User: The target is a nicotinamide-nucleotide amidohydrolase family protein from Gammaproteobacteria.

Target sequence: MRLARSRLCAEAVHRLAEQAKALGQTLVEQNLQLVLAESCTGGWVAKVCTDVPGSSQWLDYGIVSYSNSAKERLLGVSQKTLESKGAVSKETALEMAHGAIAGQPDRLAIAITGIAGPGGGSAEKPVGLVWFAWVLDGHWADAESVIFKGNRENIRQSSVEFALKGALDRVMNLKIR

Starting minibinder: MRIIRVRFQNREFLVRVDDQGNTKTFFKAKDGTIYDVIVDKDGKVWMKNSDTGELEEAEIISQ

Predicted complex (target, then binder):
Amino acid sequence: MRLARSRLCAEAVHRLAEQAKALGQTLVEQNLQLVLAESCTGGWVAKVCTDVPGSSQWLDYGIVSYSNSAKERLLGVSQKTLESKGAVSKETALEMAHGAIAGQPDRLAIAITGIAGPGGGSAEKPVGLVWFAWVLDGHWADAESVIFKGNRENIRQSSVEFALKGALDRVMNLKIR
Amino acid sequence: MRIIRVRFQNREFLVRVDDQGNTKTFFKAKDGTIYDVIVDKDGKVWMKNSDTGELEEAEIISQ
Repeated sequence: MRLARSRLCAEAVHRLAEQAKALGQTLVEQNLQLVLAESCTGGWVAKVCTDVPGSSQWLDYGIVSYSNSAKERLLGVSQKTLESKGAVSKETALEMAHGAIAGQPDRLAIAITGIAGPGGGSAEKPVGLVWFAWVLDGHWADAESVIFKGNRENIRQSSVEFALKGALDRVMNLKIR
Repeated sequence: MRIIRVRFQNREFLVRVDDQGNTKTFFKAKDGTIYDVIVDKDGKVWMKNSDTGELEEAEIISQ
């Protein structure tokens, strides 16, 4: 039982590392840098990225905006959006991503805001609901939500994986600039 | 998957459209307004104000 759990953890770590490596290689090829706006993932995307040797070539910075005040102050998320749509919403995710870019060119932003649990859910926004945004100015501003299953760690880990995969899928299909 | 280049409010952006005709692309205006991007069955691109639901047609630059 302990060995099986350890093997599964090692597989997940390897999978995330391979995703970050592939994303980083693609970003360098496209002359892009990554910026992050994390909430429920707590810096885990940044950690996975910095685990890749040479990531300073393609990771610019990450902002962990864990409170609504931090989303406002650090990322420019509007108070109106937080009051009317909530911290876990497409609008907040998109504003977090745009705020992380801060008007800089050639930056891909990933934003993640969600309800990792075990508390904090509602009927409208259950535990496991996570909103993602992927923004590259002049190209696209995409958003998507998923309701993940599992405990707090499962939801956070799945969020990291979904964010990295979504980023890779989008940059792999860019036209030559 | 196909990509449409669109102009709205004097800014160009790309809309990623899946094989079912859906998109997850949005547009954030300078005033902060979020628009949903809708590609209709005729291939036109509509910008839906997420707050009011009002629709405006966007200009297609290339497909």

Model: All structures and binding effects discussed here are predictions, not experimental findings.

User: How does F13L compare with the starting design in affinity?

Model: Its predicted affinity falls short. The binder's Phe13, on strand 2, only grazes the target's Gly138 and His139, and leucine grazes just His139. Such faint contacts do not readily explain the loss.

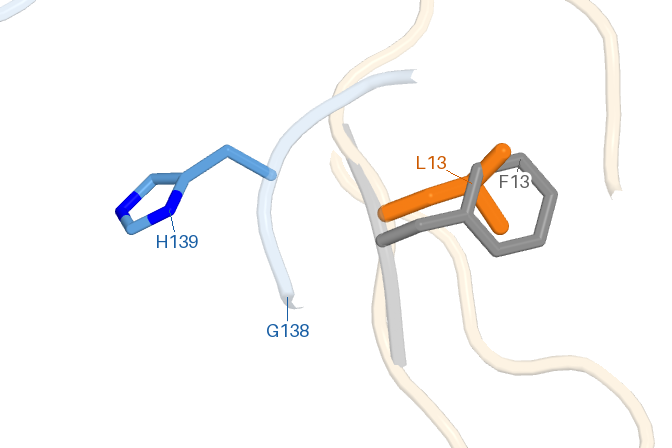
F13L beside the target's Gly138 and His139, with the old side chain gray, the new one orange and target residues blue. These views use one predicted model apiece and draw its polar contacts as dashes; some don't hold up in repeat predictions, and the text doesn't count them.

User: Would F26E make the complex more or less stable?

Model: Far less stable, the predictions say. On binder strand 3, Phe26 rests against the target's Lys90, Leu94 and Ala143 and makes a backbone hydrogen bond with its Ala141. Glutamate leaves no reliable binding pose, probably because a charge suits this largely nonpolar patch poorly.

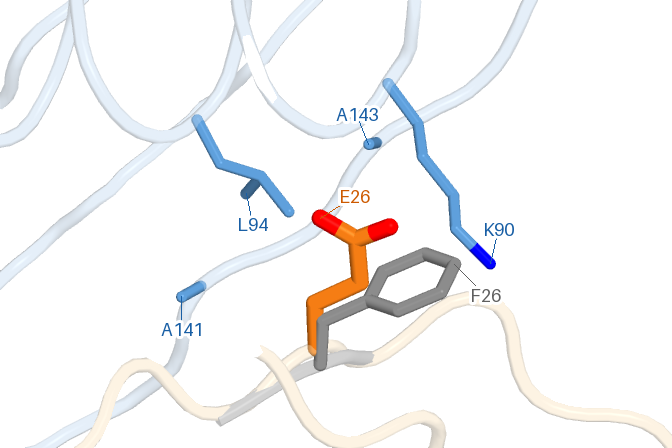
F26E overlaid on the earlier pose, with the target's Lys90, Leu94, Ala141 and Ala143.

User: Does T25L bind more tightly or more loosely?

Model: Far more loosely, as modelled. The binder's Thr25, also on strand 3, hydrogen-bonds to the target's Asp142. Leucine's larger side chain cannot make that bond, which may be why the binder finds no convincing placement.

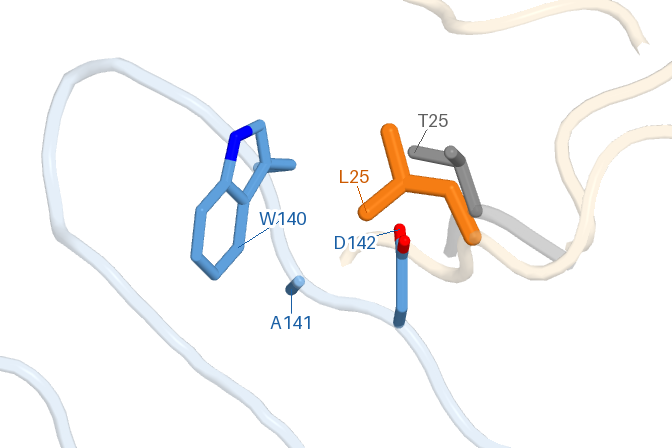
T25L overlaid on the earlier pose, with the target's Trp140, Ala141 and Asp142.

User: How does F26H compare in affinity?

Model: It is predicted to fall short of the starting design. Histidine keeps the backbone bond to the target's Ala141 and still meets its Lys90 and Leu94, but loses Ala143. A smaller, more polar ring seems only a partial substitute for phenylalanine.

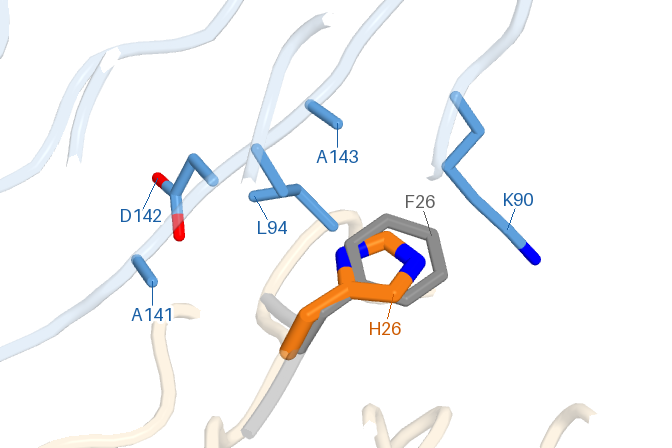
F26H among the target's Lys90, Leu94, Ala141 and Ala143.

User: With F26G, is the complex more or less stable?

Model: Its computed stability is far lower, and the pose becomes uncertain. Glycine removes the ring that lies against the target's Lys90, Leu94 and Ala143, suggesting that backbone pairing alone is not enough here.

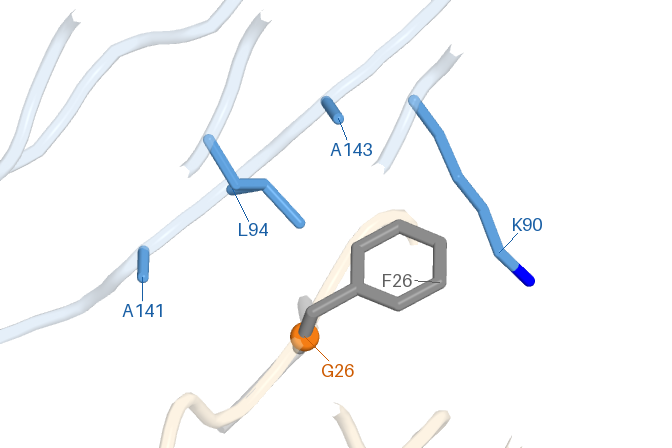
F26G overlaid on the earlier pose, with the target's Lys90, Leu94, Ala141 and Ala143.

User: Does S50Q tighten or loosen binding?

Model: It is expected to loosen it greatly. Ser50, in a binder loop, only brushes the target's Lys90, yet glutamine leaves no dependable pose. That light contact does not account for so large an effect.

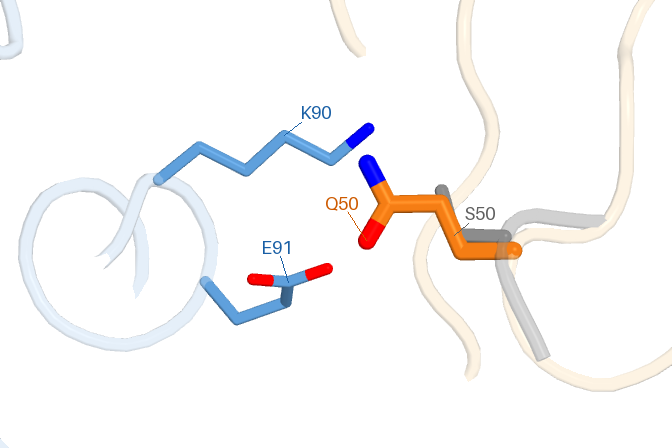
S50Q overlaid on the earlier pose, with the target's Lys90 and Glu91.

User: Where does T25Q stand in affinity?

Model: Far below the starting design in the predictions, with no trustworthy pose. Glutamine can form hydrogen bonds, but it may be too long to reproduce threonine's bond to the target's Asp142.

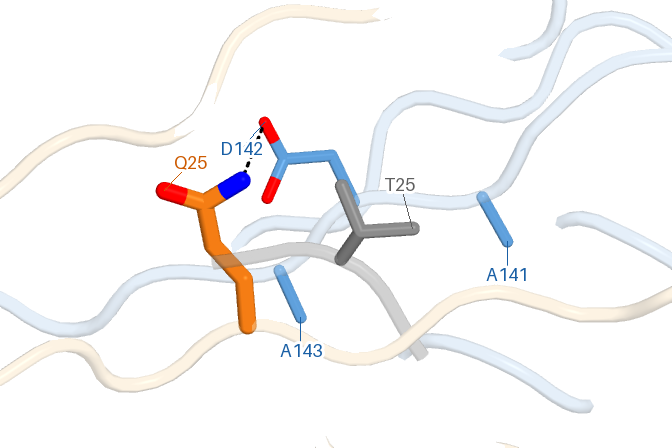
T25Q beside the target's Ala141, Asp142 and Ala143.

User: If L14I goes in, is the complex more or less stable?

Model: More stable, as modelled, making this the best design so far. On binder strand 2, isoleucine keeps leucine's backbone bond to the target's His139 and its packing against the target's Trp140, while trading packing on His139 for the target's Ile176. The binder's Arg16 also gains a hydrogen bond to the backbone of the target's Arg170. Branching nearer the backbone generally suits strands and may fit this nonpolar surface better.

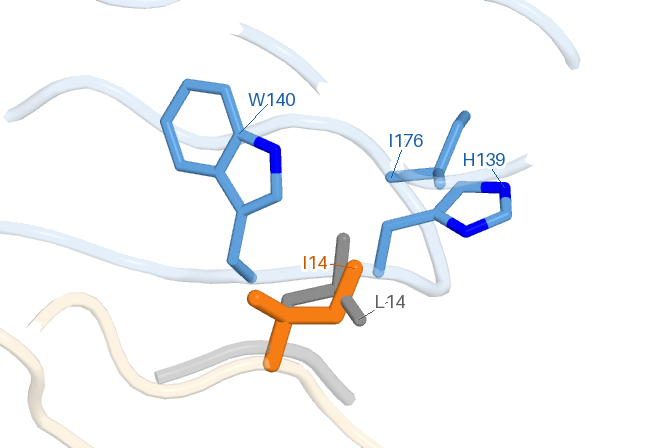
L14I beside the target's His139, Trp140 and Ile176.

User: With L14I kept, does R16V bind more tightly or more loosely?

Model: Far more loosely, by prediction, and without a settled pose. Arg16, on binder strand 2, forms a salt bridge with the target's Asp142 and lies against its Trp140 and Arg170, besides making that new hydrogen bond. Valine presumably lacks both the reach and the charge for this role.

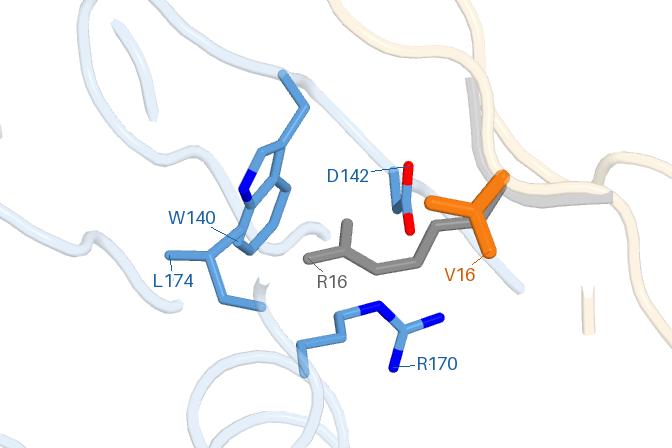
R16V overlaid on the earlier pose, with the target's Trp140, Asp142, Arg170 and Leu174.

User: How does T25K compare with the best design so far?

Model: Its computed affinity falls far short, and no reliable pose emerges. Lysine could in principle pair with the target's Asp142, but a long, charged chain apparently cannot replace threonine's short-range hydrogen bond.

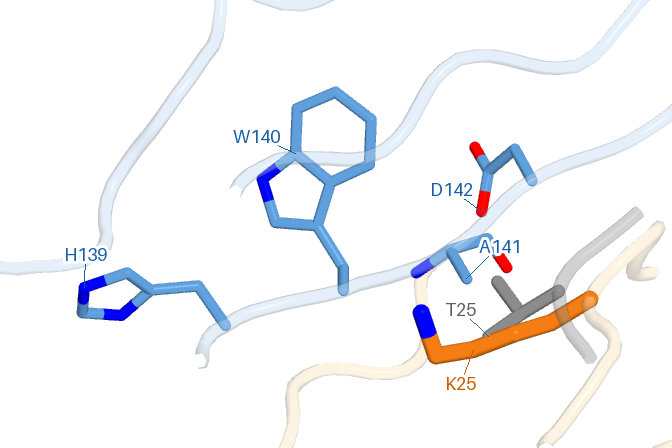
T25K overlaid on the earlier pose, with the target's His139, Trp140, Ala141 and Asp142.

User: Would T25S raise or lower the stability of the complex?

Model: It raises predicted stability and is carried forward with L14I. Serine preserves the hydrogen bond to the target's Asp142. Meanwhile, the binder's Ile3 and Ile14 gain contact with the target's Leu174, and the binder's Phe26 with that same Asp142. Dropping the methyl while keeping the hydroxyl may let the surfaces settle closer.

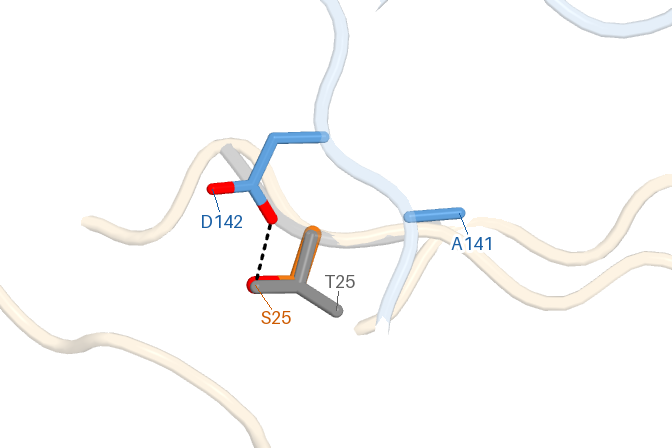
T25S beside the target's Ala141 and Asp142.

User: Does adding Q63E make binding tighter or looser?

Model: Neither; it is expected to bind about as well, so L14I+T25S remains the best design so far. At the binder's tail end, neither glutamine nor glutamate makes lasting contact with the target.

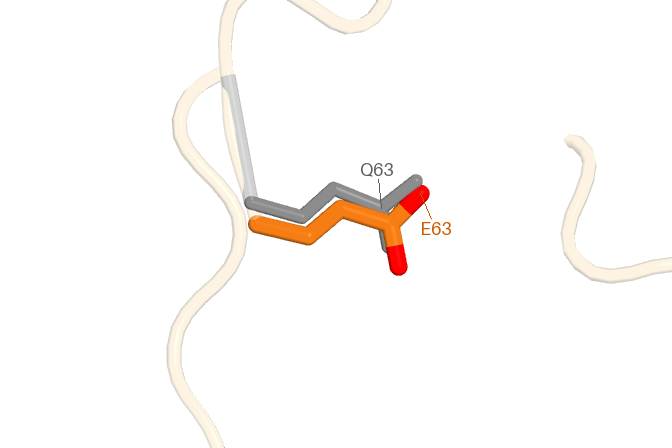
Q63E, with no target residue near enough to be drawn.

User: How does I3F compare in affinity?

Model: It falls far short in the predictions. Ile3, on binder strand 1, leans on the target's Leu174, whereas phenylalanine leaves the binder's placement uncertain. Both are nonpolar, so the ring's bulk or shape is the likelier problem.

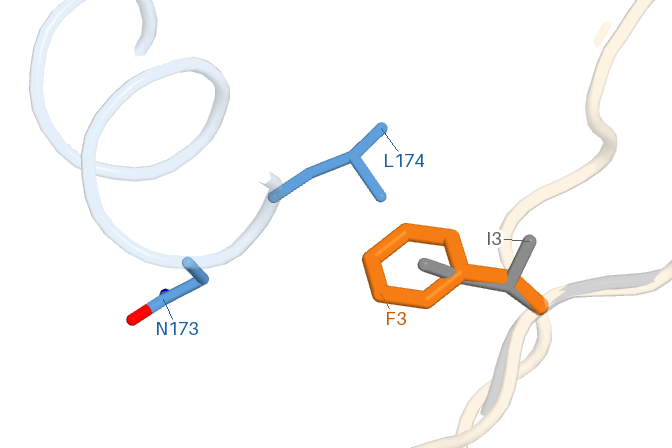
I3F overlaid on the earlier pose, with the target's Asn173 and Leu174.

User: Is the complex more or less stable with F26Y?

Model: Far less stable, as computed, with no convincing pose. The binder's Phe26 now sits against the target's Lys90, Leu94, Asp142 and Ala143. Tyrosine adds only a hydroxyl, which may find neither room nor a bonding partner there.

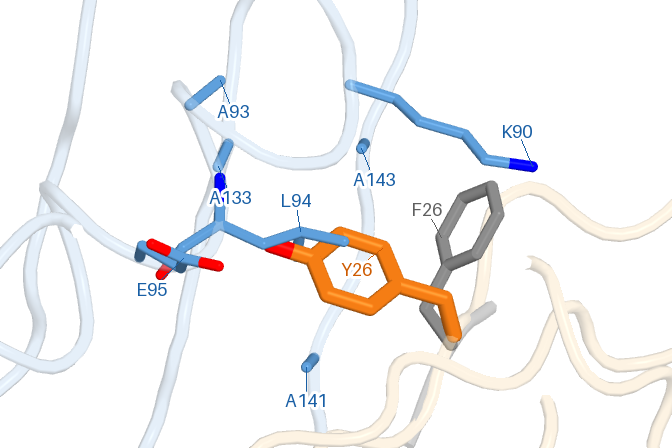
F26Y overlaid on the earlier pose, with target residues including Lys90, Leu94, Ala141 and Ala143.

User: Does S50Y bind more tightly or more loosely?

Model: Predicted binding is far looser. In the best design so far, the binder's Ser50 skims the target's Lys85, Lys90 and Glu91. Tyrosine presses against that glutamate, while the binder's Ile34 loses contact with it. Together with S50Q, this suggests that the loop tolerates larger side chains poorly here.

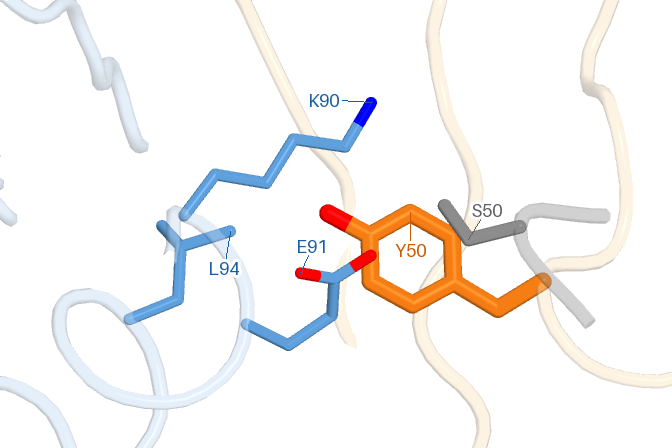
S50Y beside the target's Lys90, Glu91 and Leu94.

User: How does K28L compare with the best design so far in affinity?

Model: It is predicted to outperform it, so the change is kept. On binder strand 3, Lys28 lies against the target's His98, whereas leucine meets the target's Leu94, Val135 and Ala141. This probably extends the nonpolar packing around the binder's Phe26.

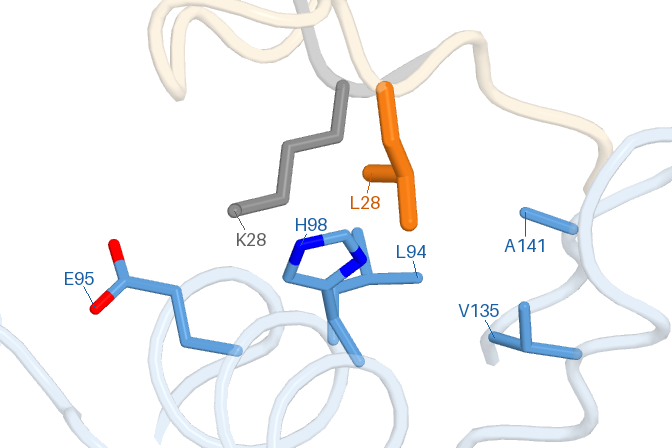
K28L among the target's Leu94, His98, Val135 and Ala141.

User: Which design comes out best overall?

Model: L14I+T25S+K28L, which is predicted to bind far better than the starting design and has a confidently modelled interface.

Its sequence: MRIIRVRFQNREFIVRVDDQGNTKSFFLAKDGTIYDVIVDKDGKVWMKNSDTGELEEAEIISQ

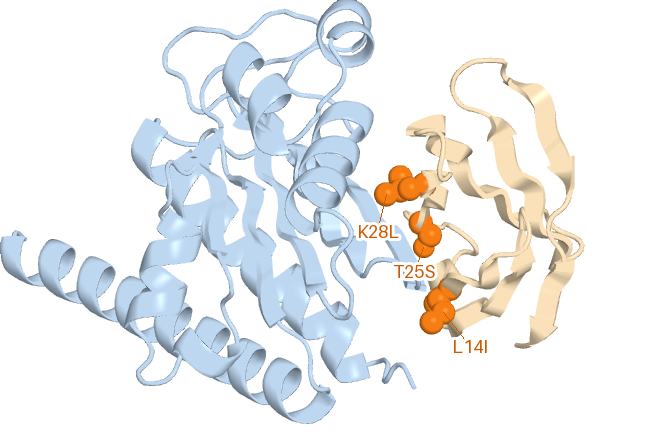
The whole final complex, with the target pale blue, the binder pale orange and the side chains of L14I+T25S+K28L as orange spheres.

User: What does this target want from a binder?

Model: The predictions favor backbone pairing along one target strand, with the binder's Ile14, Phe26 and Lys24 bonding to the target's His139, Ala141 and Ala143, respectively.

Around that pairing, they favor well-fitted nonpolar side chains. Phenylalanine at binder position 26 and leucine at 28 join the binder's Ile34 around the target's Leu94, while isoleucine at 14 covers the target's Trp140 and Leu174. The target's Asp142 is best served by arginine at binder position 16 and a small hydroxyl side chain at 25, preferably serine. Salt bridges from the binder's Lys24 and Asp36 to the target's Glu144 and Lys90 also appear, though no change tests them.

The predictions argue against glycine or polar groups at binder position 26, even on a ring, and against longer side chains at 25, valine at 16, leucine at 13, phenylalanine at 3 and added bulk at 50.